User: Which surface of the target does this minibinder cover? The target is a BUB3.2-like mitotic checkpoint protein from flowering plants.

Target sequence: MSGAAAPPQPPFVGGRELSDPPSDGISNLRFSNHSDHLLVSSWDRTVRLYDAHANVLKGQFAHGGPVLDCCFQDDSSVFSACADCKVRKLVFSSGEEEILGRHGAPVRCMEYSSASAQLITGSWDKTLKCWDQRGASGPDRTLIGTYPQPERVYSLSLVGHCLVVATAGRHVNVYDLRNMSRPEQKRESSLKYQTRCVRCYPDGTGFALSSVEGRVAMEFFDLSEAAQAKRFVFKCHRIFDGQYDTVYPVNTIAFHPIYGTFATGGCDGYVNVWDGNNKKRLYQYARYPSSIAALSFSRDGRLLAVASSYTFEDGNKPHEPDAIFVRNVGEVEVTPKPNVLSPPQN

Starting binder: MSEEEIYEKIEEIIDRAEDLIMELNDKVEESEDEGEIEEYDRMIDILFEITTKLYDILRKRGPKNMTYEEEIEDLQKKTKFPKRGLFF

This is the structural model for those sequences.
């Protein structure tokens, strides 16, 4: 008689660890919009595609240097931003690899607009580049333009035609993809210190911005007095030791695709879930072994991928092995709590 | 009092208000008394309104002349005696 029950999972409550993790720091991870595939970029010079449900590494592409970001075009085709200064398109179904072009320094971040079929890349060379995927292939054949930035580009986020660009020097500029010749808005971060991450709200009304100082700012695109009055800043990812706060960078922000609540991941190893509308923390997951380098919700919000990977915020030191955890997302963890004094709907 | 000292005091007020917001949110999470929750939520809302307006002041007159490296050094001064890493 075979068919013994599977043994209980180990007691770590952070989720199921993916098999065959990268062998060096994890720079980003993203779920597909079409499946539970998970795309991962790493300092081990690879881009990897996992089936997160089956816990299987489906394929990988080696690069000439650390990969700093990645994103899907579709369920088989992806893009990579590499420290070797090259922008690549990679097709997992065929194994094909194409160099779209290059920047003058490492490519730090990228976003893809399926509506306009454009890839946007940001680099430490202080430029953005836009690549039209409807055109002819080959080096620089798809390049639409190169757009100077005030400093090194650190983070990008896209919703609809709105592109938010965070650079060194606390610049936060807002572009319309339909006219990249100048920003629609030139802003400075509300936060005093280096920006780590920007993420647009799913509803397209604004963006969240995080810094190295354990703070997040909630911002809005609409410059009217009423909309600007809704913006706010809150502290997070700080640990008090009885005398001093230890302040941790907030590396990553991920919005829940259904509820619009969001998760933050810090160098303290915590993942917190927030309700931006009610200005409340909804949940704090148990501490991960290392810094949270990246977060991504699956397309239906039922899974959360967590990169537990030291980000060198405290220099070169011994640290826990790099790992990817995939957790089931409980509804209570991400659903706004209704105000008990509000009238019921209907 | 110099202009710089005024902005530093505004930053301190923001910092203390943000700490109080966190404490009040902890009390809301722990409470089962609807009246107590409502009172704390009202205080939180007022505190956010205050800090939002104070941040508006800082945005117009903040440390615009600081380089990226100077921002990191300033953060280190304010947390001068850390138990572990404070910057990236």
């Amino acid at each position: 008689m075979s068919g013994a029950a599977a043994p209980p999972q180990p007691p770590f409550v952070g989720g199921r660890e993916l098999s065959d993790p990268p062998s060096d720091g994890i720079s980003n991870l993203r779920f597909s919009n079409h499946s539970d595939h998970l795309l991962v970029s790493s300092w081990d010079r690879t881009v990897r595609l996992y089936d997160a449900h089956a816990n299987v590494l489906k394929g990988q592409f080696a690069h000439g240097g650390p990969v700093l970001d990645c994103c899907f075009q579709d369920d088989s085709s992806v893009f990579s931003a590499c420290a070797d200064c090259k922008v690549r398109k990679l097709v997992f179904s065929s194994g094909e690899e194409e160099i779209l072009g290059r920047h003058g320094a490492p490519v730090r971040c990228m976003e893809y607009s399926s509506a306009s079929a454009q890839l946007i890349t940001g680099s430490w060379d202080k430029t953005l580049k836009c690549w039209d995927q409807r055109g002819a292939s080959g080096p620089d054949r798809t390049l639409i333009g190169t757009y100077p930035q005030p400093e090194r580009v650190y983070s990008l986020s896209l919703v609809g035609h709105c592109l938010v660009v965070a650079t060194a020097g606390r610049h936060v500029n807002v572009y319309d993809l339909r006219n990249m010749s100048r920003p629609e808005q030139k802003r400075e971060s509300s936060l005093k210190y280096q920006t780590r991450c920007v993420r647009c709200y799913p509803d397209g009304t604004g963006f969240a911005l995080s810094s190295v100082e354990g703070r997040v700012a909630m911002e809005f695109f609409d410059l009217s007095e009423a909309a600007q009055a809704k913006r706010f800043v809150f502290k997070c990812h700080r640990i008090f030791d009885g005398q001093y706060d230890t302040v941790y960078p907030v590396n990553t922000i991920a919005f829940h695709p259904i509820y619009g609540t969001f998760a933050t991941g810090g160098c303290d190893g915590y993942v917190n879930v927030w309700d931006g509308n009610n200005k409340k923390r909804l949940y704090q997951y148990a501490r991960y072994p290392s810094s949270i380098a990246a977060l991504s919700f699956s397309r239906d919000g039922r899974l959360l991928a967590v990169a537990s990977s030291y980000t060198f915020e405290d220099g070169n030191k011994p640290h826990e092995p790099d790992a990817i955890f995939v957790r089931n997302v409980g509804e209570v963890e991400v659903t706004p709590k209704p105000n008990v004094l509000s009238p019921p709907q209907n | 009092m110099s202009e710089e000292e005024i902005y530093e005091k505004i930053e301190e007020i923001i910092d203390r208000a943000e700490d109080l917001i966190m404490e009040l949110n902890d009390k809301v999470e722990e409470s089962e008394d609807e009246g107590e929750i409502e009172e704390y939520d009202r205080m939180i809302d007022i505190l956010f309104e205050i800090t939002t307006k104070l941040y508006d002041i800082l945005r117009k007159r903040g440390p615009k002349n600081m380089t990226y490296e100077e921002e990191i050094e300033d953060l280190q001064k304010k947390t001068k005696f850390p138990k572990r890493g404070l910057f990236f």

Model: It covers strands and loops rich in positive charge, including the target's K192, R215, R231, K235 and K280, with aromatic Y193 and F232 among them. Structures and binding outcomes here are all computed predictions, not measurements.

User: Trial 1 mutates the binder with E18→Q, D41→S and K64→E. E18 in helix 1 salt-bridges target R215, D41 in helix 2 salt-bridges target K280, and loop residue K64 grazes target R170 and E188. Are these tolerated without loss of affinity?

Model: No, predicted affinity falls sharply, and no reliable pose emerges. Removing two acids that face positive charges is a plausible cause.

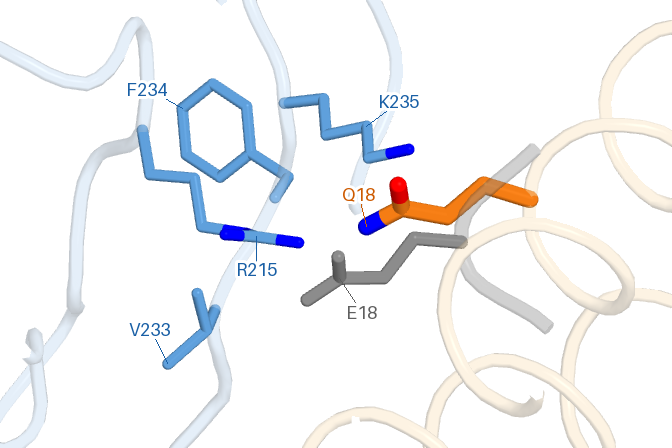
E18→Q overlaid on the earlier pose near target R215 and K235, with the old side chain gray, the new one orange and target residues blue. Each close-up shows one of several predicted models, with close polar atoms joined by dashes; the text follows the consensus of the predictions, so the two can differ.

User: Trial 2 tries E18→W, D19→Y and E34→W. Besides E18's bridge, D19 pairs with target K235, and E34 brushes target V340. How does binding change?

Model: Predicted binding erodes badly. The model cannot place the binder with confidence, perhaps because aromatic rings cannot replace the charge pairing.

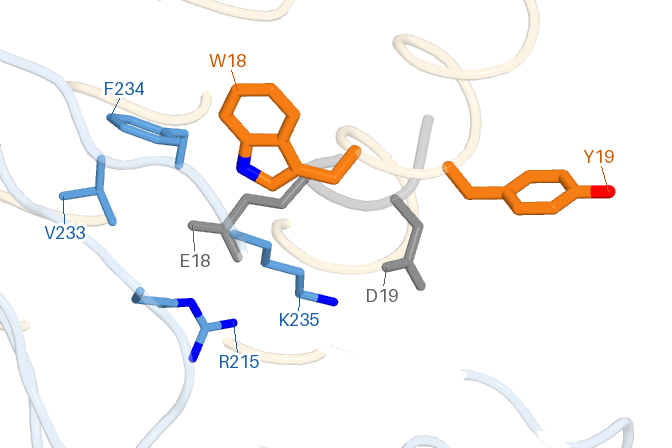
E18→W and D19→Y overlaid on the earlier pose near target R215 and K235.

User: Trial 3 makes E11→Q and M22→A in helix 1, where E11 salt-bridges target K192 and M22 rests against target K235. Does that weaken or strengthen the association?

Model: It weakens it, as modelled. Q11 only skims target R215, and A22 has no stable partner. Lost charge pairing or lost packing could be responsible.

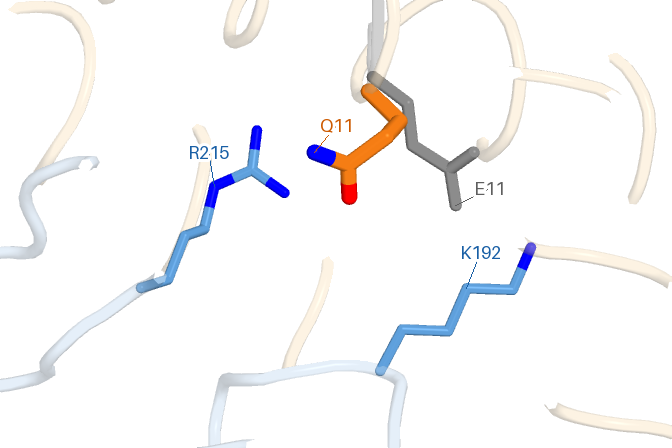
E11→Q with target K192 and R215.

User: Trial 4 combines E18→W, D19→E and E38→M. E18 and D19 pair with target R215 and K235, and E38 leans on target L341. Affinity-enhancing or affinity-reducing?

Model: Expected to be strongly reducing, with no trustworthy pose. All three trials without one replace E18, which suggests its acid matters, though it never changes alone.

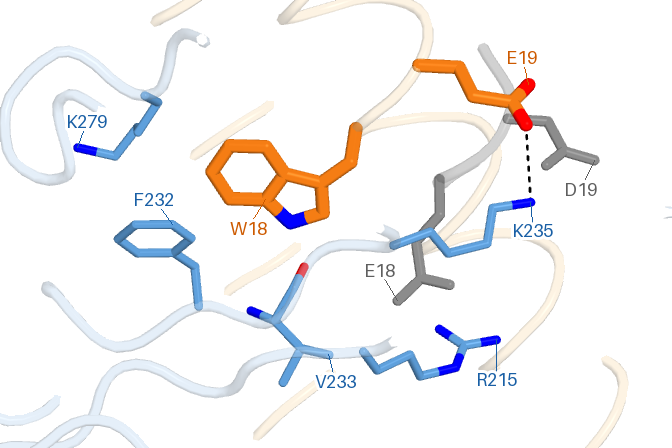
E18→W and D19→E near target R215 and K235.

User: Trial 5 has F48→M, F81→I and G85→V. F48 in helix 2 packs against target F232 and K279, while the two loop residues have no lasting contacts. Is binding enhanced?

Model: No, predicted binding is greatly diminished, so the start remains the running best. M48 keeps both partners, I81 and V85 gain none, and binder F88 leaves target R196. Methionine may fit less well than a flat ring, but the contacts hardly explain so large a drop.

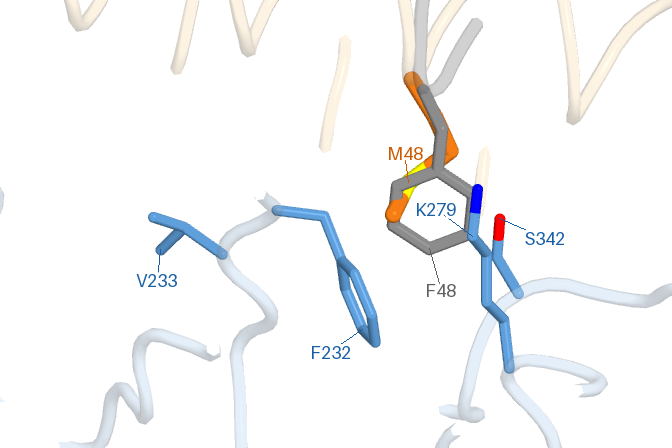
F48→M with target F232 and K279.

User: Trial 6 brings N25→W and E71→Q. N25 in helix 1 hydrogen-bonds to target K280, and E71 in helix 3 lies against target Y193. Do they make the binder bind better?

Model: Yes, predicted binding rises greatly, and both carry into the new running best. W25 packs against target F234, W274 and R281 and hydrogen-bonds to the K279 backbone. Q71 keeps target Y193 and adds a bond to the Q194 backbone, while binder D26 gains a bridge to target R281. Burying a large ring on an aromatic patch probably helps, though neither mutation is tested alone.

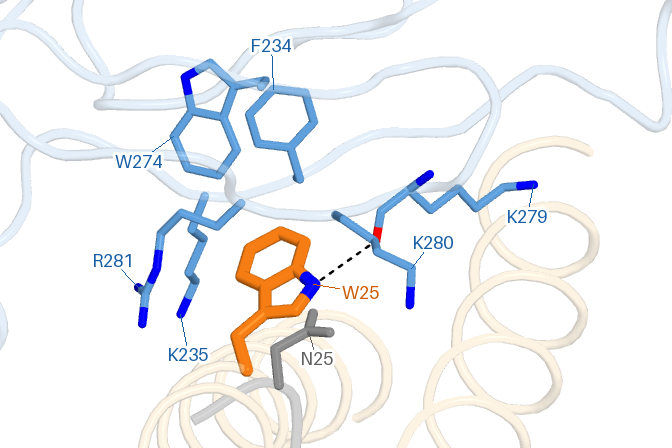
N25→W with target F234, W274, K279 and R281.

User: Trial 7 tests K80→H and F88→L in the tail. K80 salt-bridges target D241 and bonds backbone to backbone with D245 and V247. F88 packs against target W43 and W124. Is the pair tolerated?

Model: Yes, with predicted affinity about unchanged, and neither is kept. H80 hydrogen-bonds to target D241 and retains the backbone bonds, while L88 still touches target W124. Those surviving contacts may suffice.

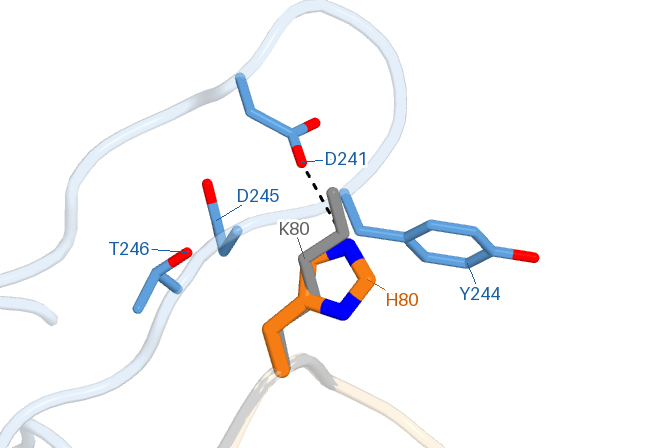
K80→H with target D241, Y244, D245 and T246.

User: Trial 8 makes K64→I and F87→R. In the running best, K64 has no persistent partner and F87 just brushes target Y154. What happens to binding?

Model: Predicted binding gets a boost, and both join the running best. I64 packs against target R170 and K192, and its backbone bonds to E188. R87 salt-bridges target D24, packs against W43 and F312, and makes backbone bonds with R196 and T311. Binder F88 shifts to target Y154. Isoleucine plausibly suits the carbon stems of basic side chains, and arginine an acid beside aromatic rings.

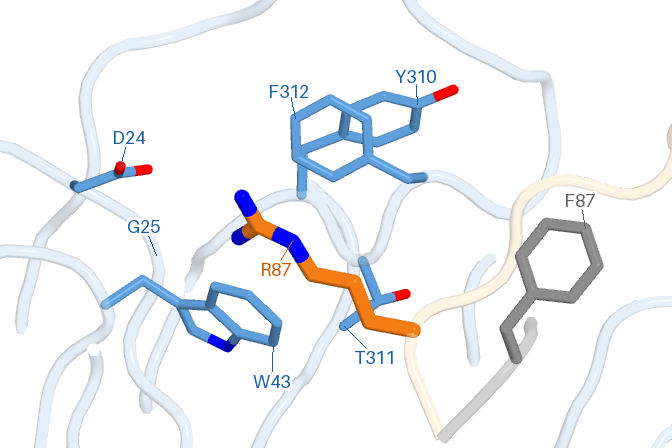
F87→R with target D24, W43, T311 and F312, the old binder overlaid on the new pose.

User: Trial 9 applies I46→E, P82→I and K83→G. I46 in helix 2 makes no regular target contact, P82 packs against target E313 and D314, and K83 barely reaches them. Weaker or stronger association?

Model: Stronger, by prediction, and all three enter the running best. E46 still has no partner. I82 adds packing on target T246 and Y248 and a backbone bond to V247. Binder G83, R84 and G85 all bond to the target's E313 backbone, although R87 loses its bridge to target D24. Proline lacks a backbone NH and glycine bends easily, so these swaps may let the tail settle closer.

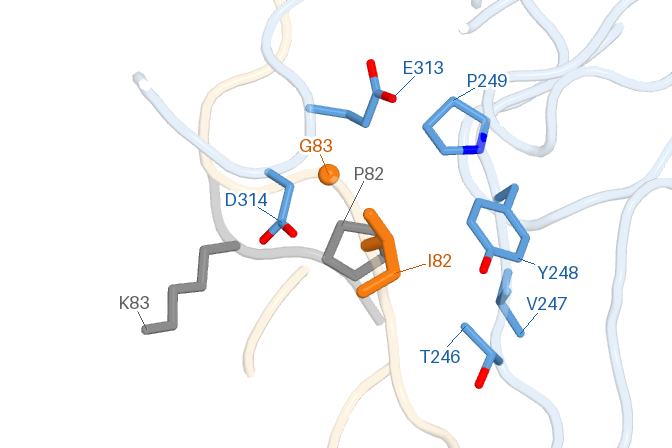
P82→I and K83→G with target T246, V247, Y248, E313 and D314.

User: Trial 10 is D15→E with E34→N. D15 in helix 1 bridges target R215 and K235, and E34 grazes target V340. Enhancing or reducing?

Model: Expected to be neither, so the running best stands. E15 keeps both bridges but drops a backbone bond to target K235, and N34 packs against target V340. Charge seems to matter more than length at position 15.

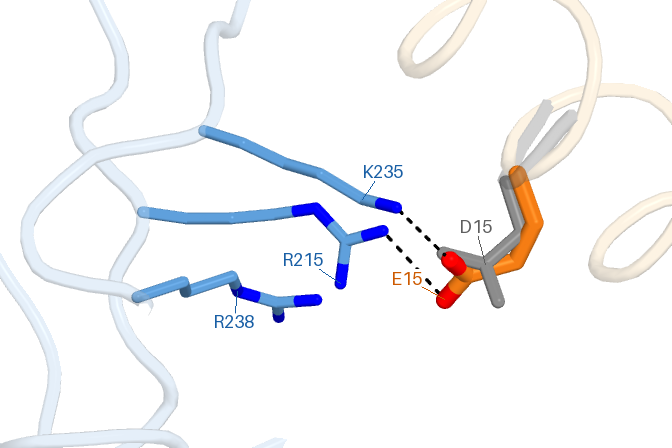
D15→E with target R215, K235 and R238.

User: Trial 11 changes helix 3 with Y68→V, Q71→E and D74→W. Y68 packs against target Q194 and V212, Q71 against Y193 and Q194, and D74 bonds to target K192 and Y193. Is binding enhanced?

Model: No, it is much diminished in the prediction. V68 scarcely reaches target Q194, and W74 keeps packing but loses the salt bridge and hydrogen bond. E71 retains Q71's contacts, so the other two mutations are likelier causes.

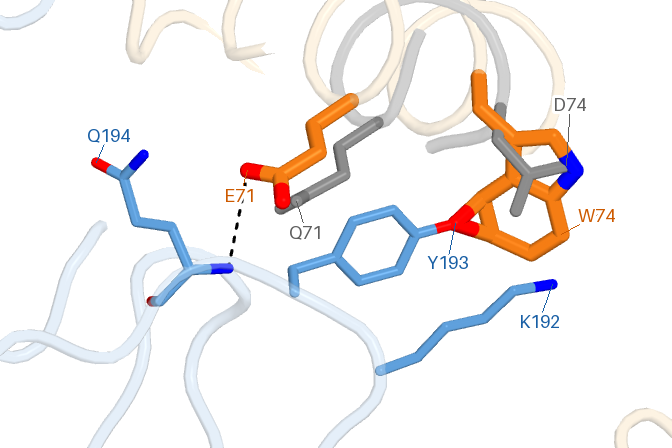
Q71→E and D74→W with target K192, Y193 and Q194.

User: Trial 12 uses M66→L and L75→F. Loop residue M66 sits against target K192 and Y193, and L75 in helix 3 against target Y193 and E213. Does it bind better?

Model: No, it is predicted to bind far worse. L66 nearly loses both partners. F75 adds target V247, but binder K80 loses target D241 and Y244. Leucine may lack methionine's reach, or the larger ring may displace the tail.

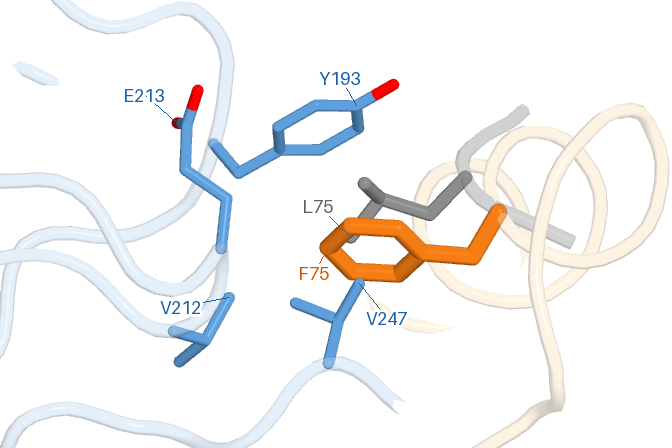
L75→F with target Y193, E213 and V247.

User: Trial 13 pairs D19→Y with R59→E. D19 bridges target K235 but sits near target D245. R59 in helix 2 hydrogen-bonds to target S190, close to the like-charged R231. Is affinity preserved?

Model: Yes, modelled affinity is about the same, and neither is adopted. Y19 packs against target F240, and E59 bridges target R231. Gains may offset losses. This also hints that D19→Y is not the main problem in trial 2, though the background differs.

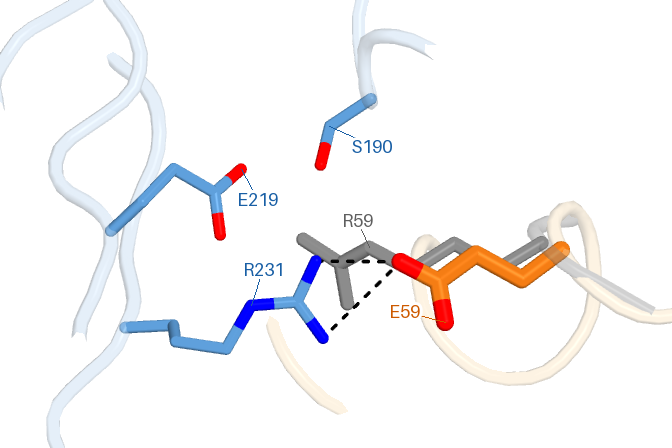
R59→E with target S190, E219 and R231.

User: Trial 14 introduces Y55→I and G85→L. Y55 in helix 2 hydrogen-bonds to target R215 and packs against V233, and G85 bonds to the target's E313 backbone. How is binding affected?

Model: It erodes heavily in the model. I55 keeps target V233 but has no hydroxyl for R215. L85 keeps its bond and touches target G315, yet binder F81 loses target P249 and binder L86 loses its bond to target F312. Bulk at 85 may distort the tail, which would also fit G85→V in trial 5, but neither is isolated.

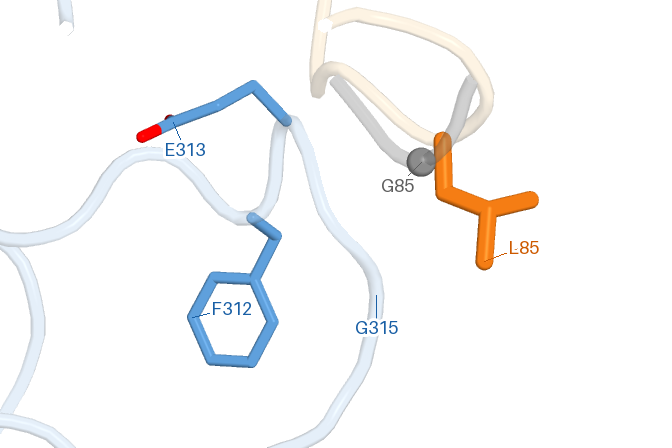
G85→L with target F312, E313 and G315.

User: Trial 15 makes E11→W, L86→N and R87→V. E11 bridges target K192, L86 packs against target R196, P249 and E313, and R87 lies on target W43 and F312. Does the association weaken or strengthen?

Model: It is predicted to weaken. W11 only packs against target K192, N86 loses target P249 and the F312 backbone bond, and V87 holds no steady contact. A looser tail is a likely reason, and the lost acid may contribute, as in trial 3.

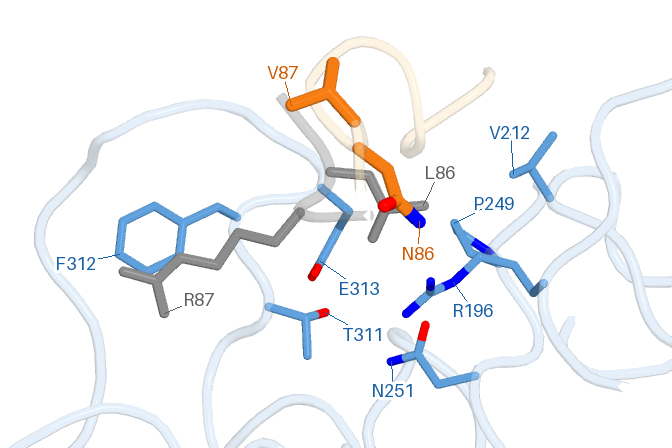
L86→N and R87→V with target R196, P249, T311 and F312.

User: Trial 16 tries D26→F and E34→D. D26 in helix 1 bridges target R281, and E34 lightly touches target V340. Enhancing or reducing?

Model: Neither, by prediction, and the running best is unchanged. F26 finds no stable partner, binder W25 loses target R281, and D34 packs against target V340. The bridge from position 26 appears dispensable.

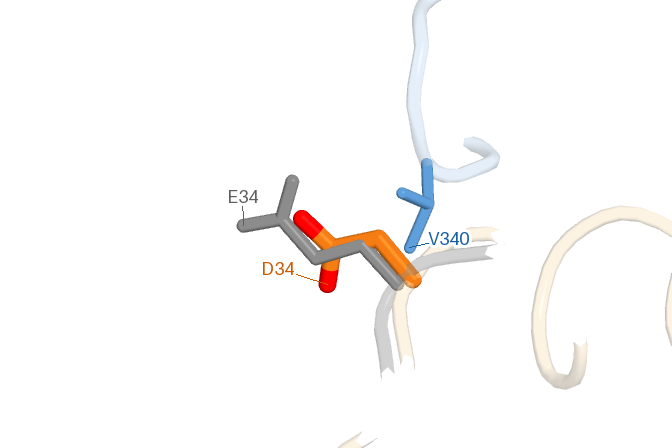
E34→D with target V340.

User: Which design is best overall, and what does this target want?

Model: The trial 9 design, predicted to bind far better than the start, with a confidently modelled interface. It carries N25→W, I46→E, K64→I, E71→Q, P82→I, K83→G and F87→R.

Final binder: MSEEEIYEKIEEIIDRAEDLIMELWDKVEESEDEGEIEEYDRMIDELFEITTKLYDILRKRGPINMTYEEQIEDLQKKTKFIGRGLRF

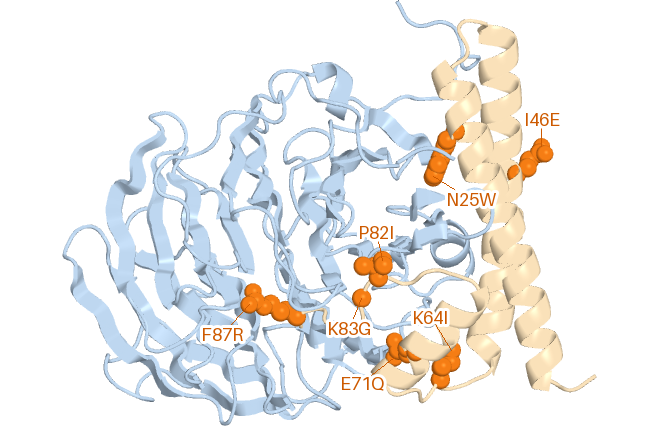
The final complex, with the target pale blue, the binder pale orange and side chains that differ from the start as orange spheres.

Since mutations come in groups, individual credit is inferred. The predictions favor acids at binder positions 11, 15, 18 and 74, facing target K192, R215 and K235. They favor aromatics at 25 and 48 around target F234, tyrosines at 55 and 68, and nonpolar I64, M66 and L75 beside the target's K192 and Y193 loop. In the tail, they favor backbone pairing with target V247 and T311 to E313, supported by hydrophobic I82 and L86, flexible glycines at 83 and 85, and a long arginine at 87.

Binder positions 19, 26, 34, 59, 80 and 88 look more forgiving. The predictions argue against removing the acids at 11, 18 or 74, trading away the rings at 48, 55 or 68, and adding bulk at 75 or 85.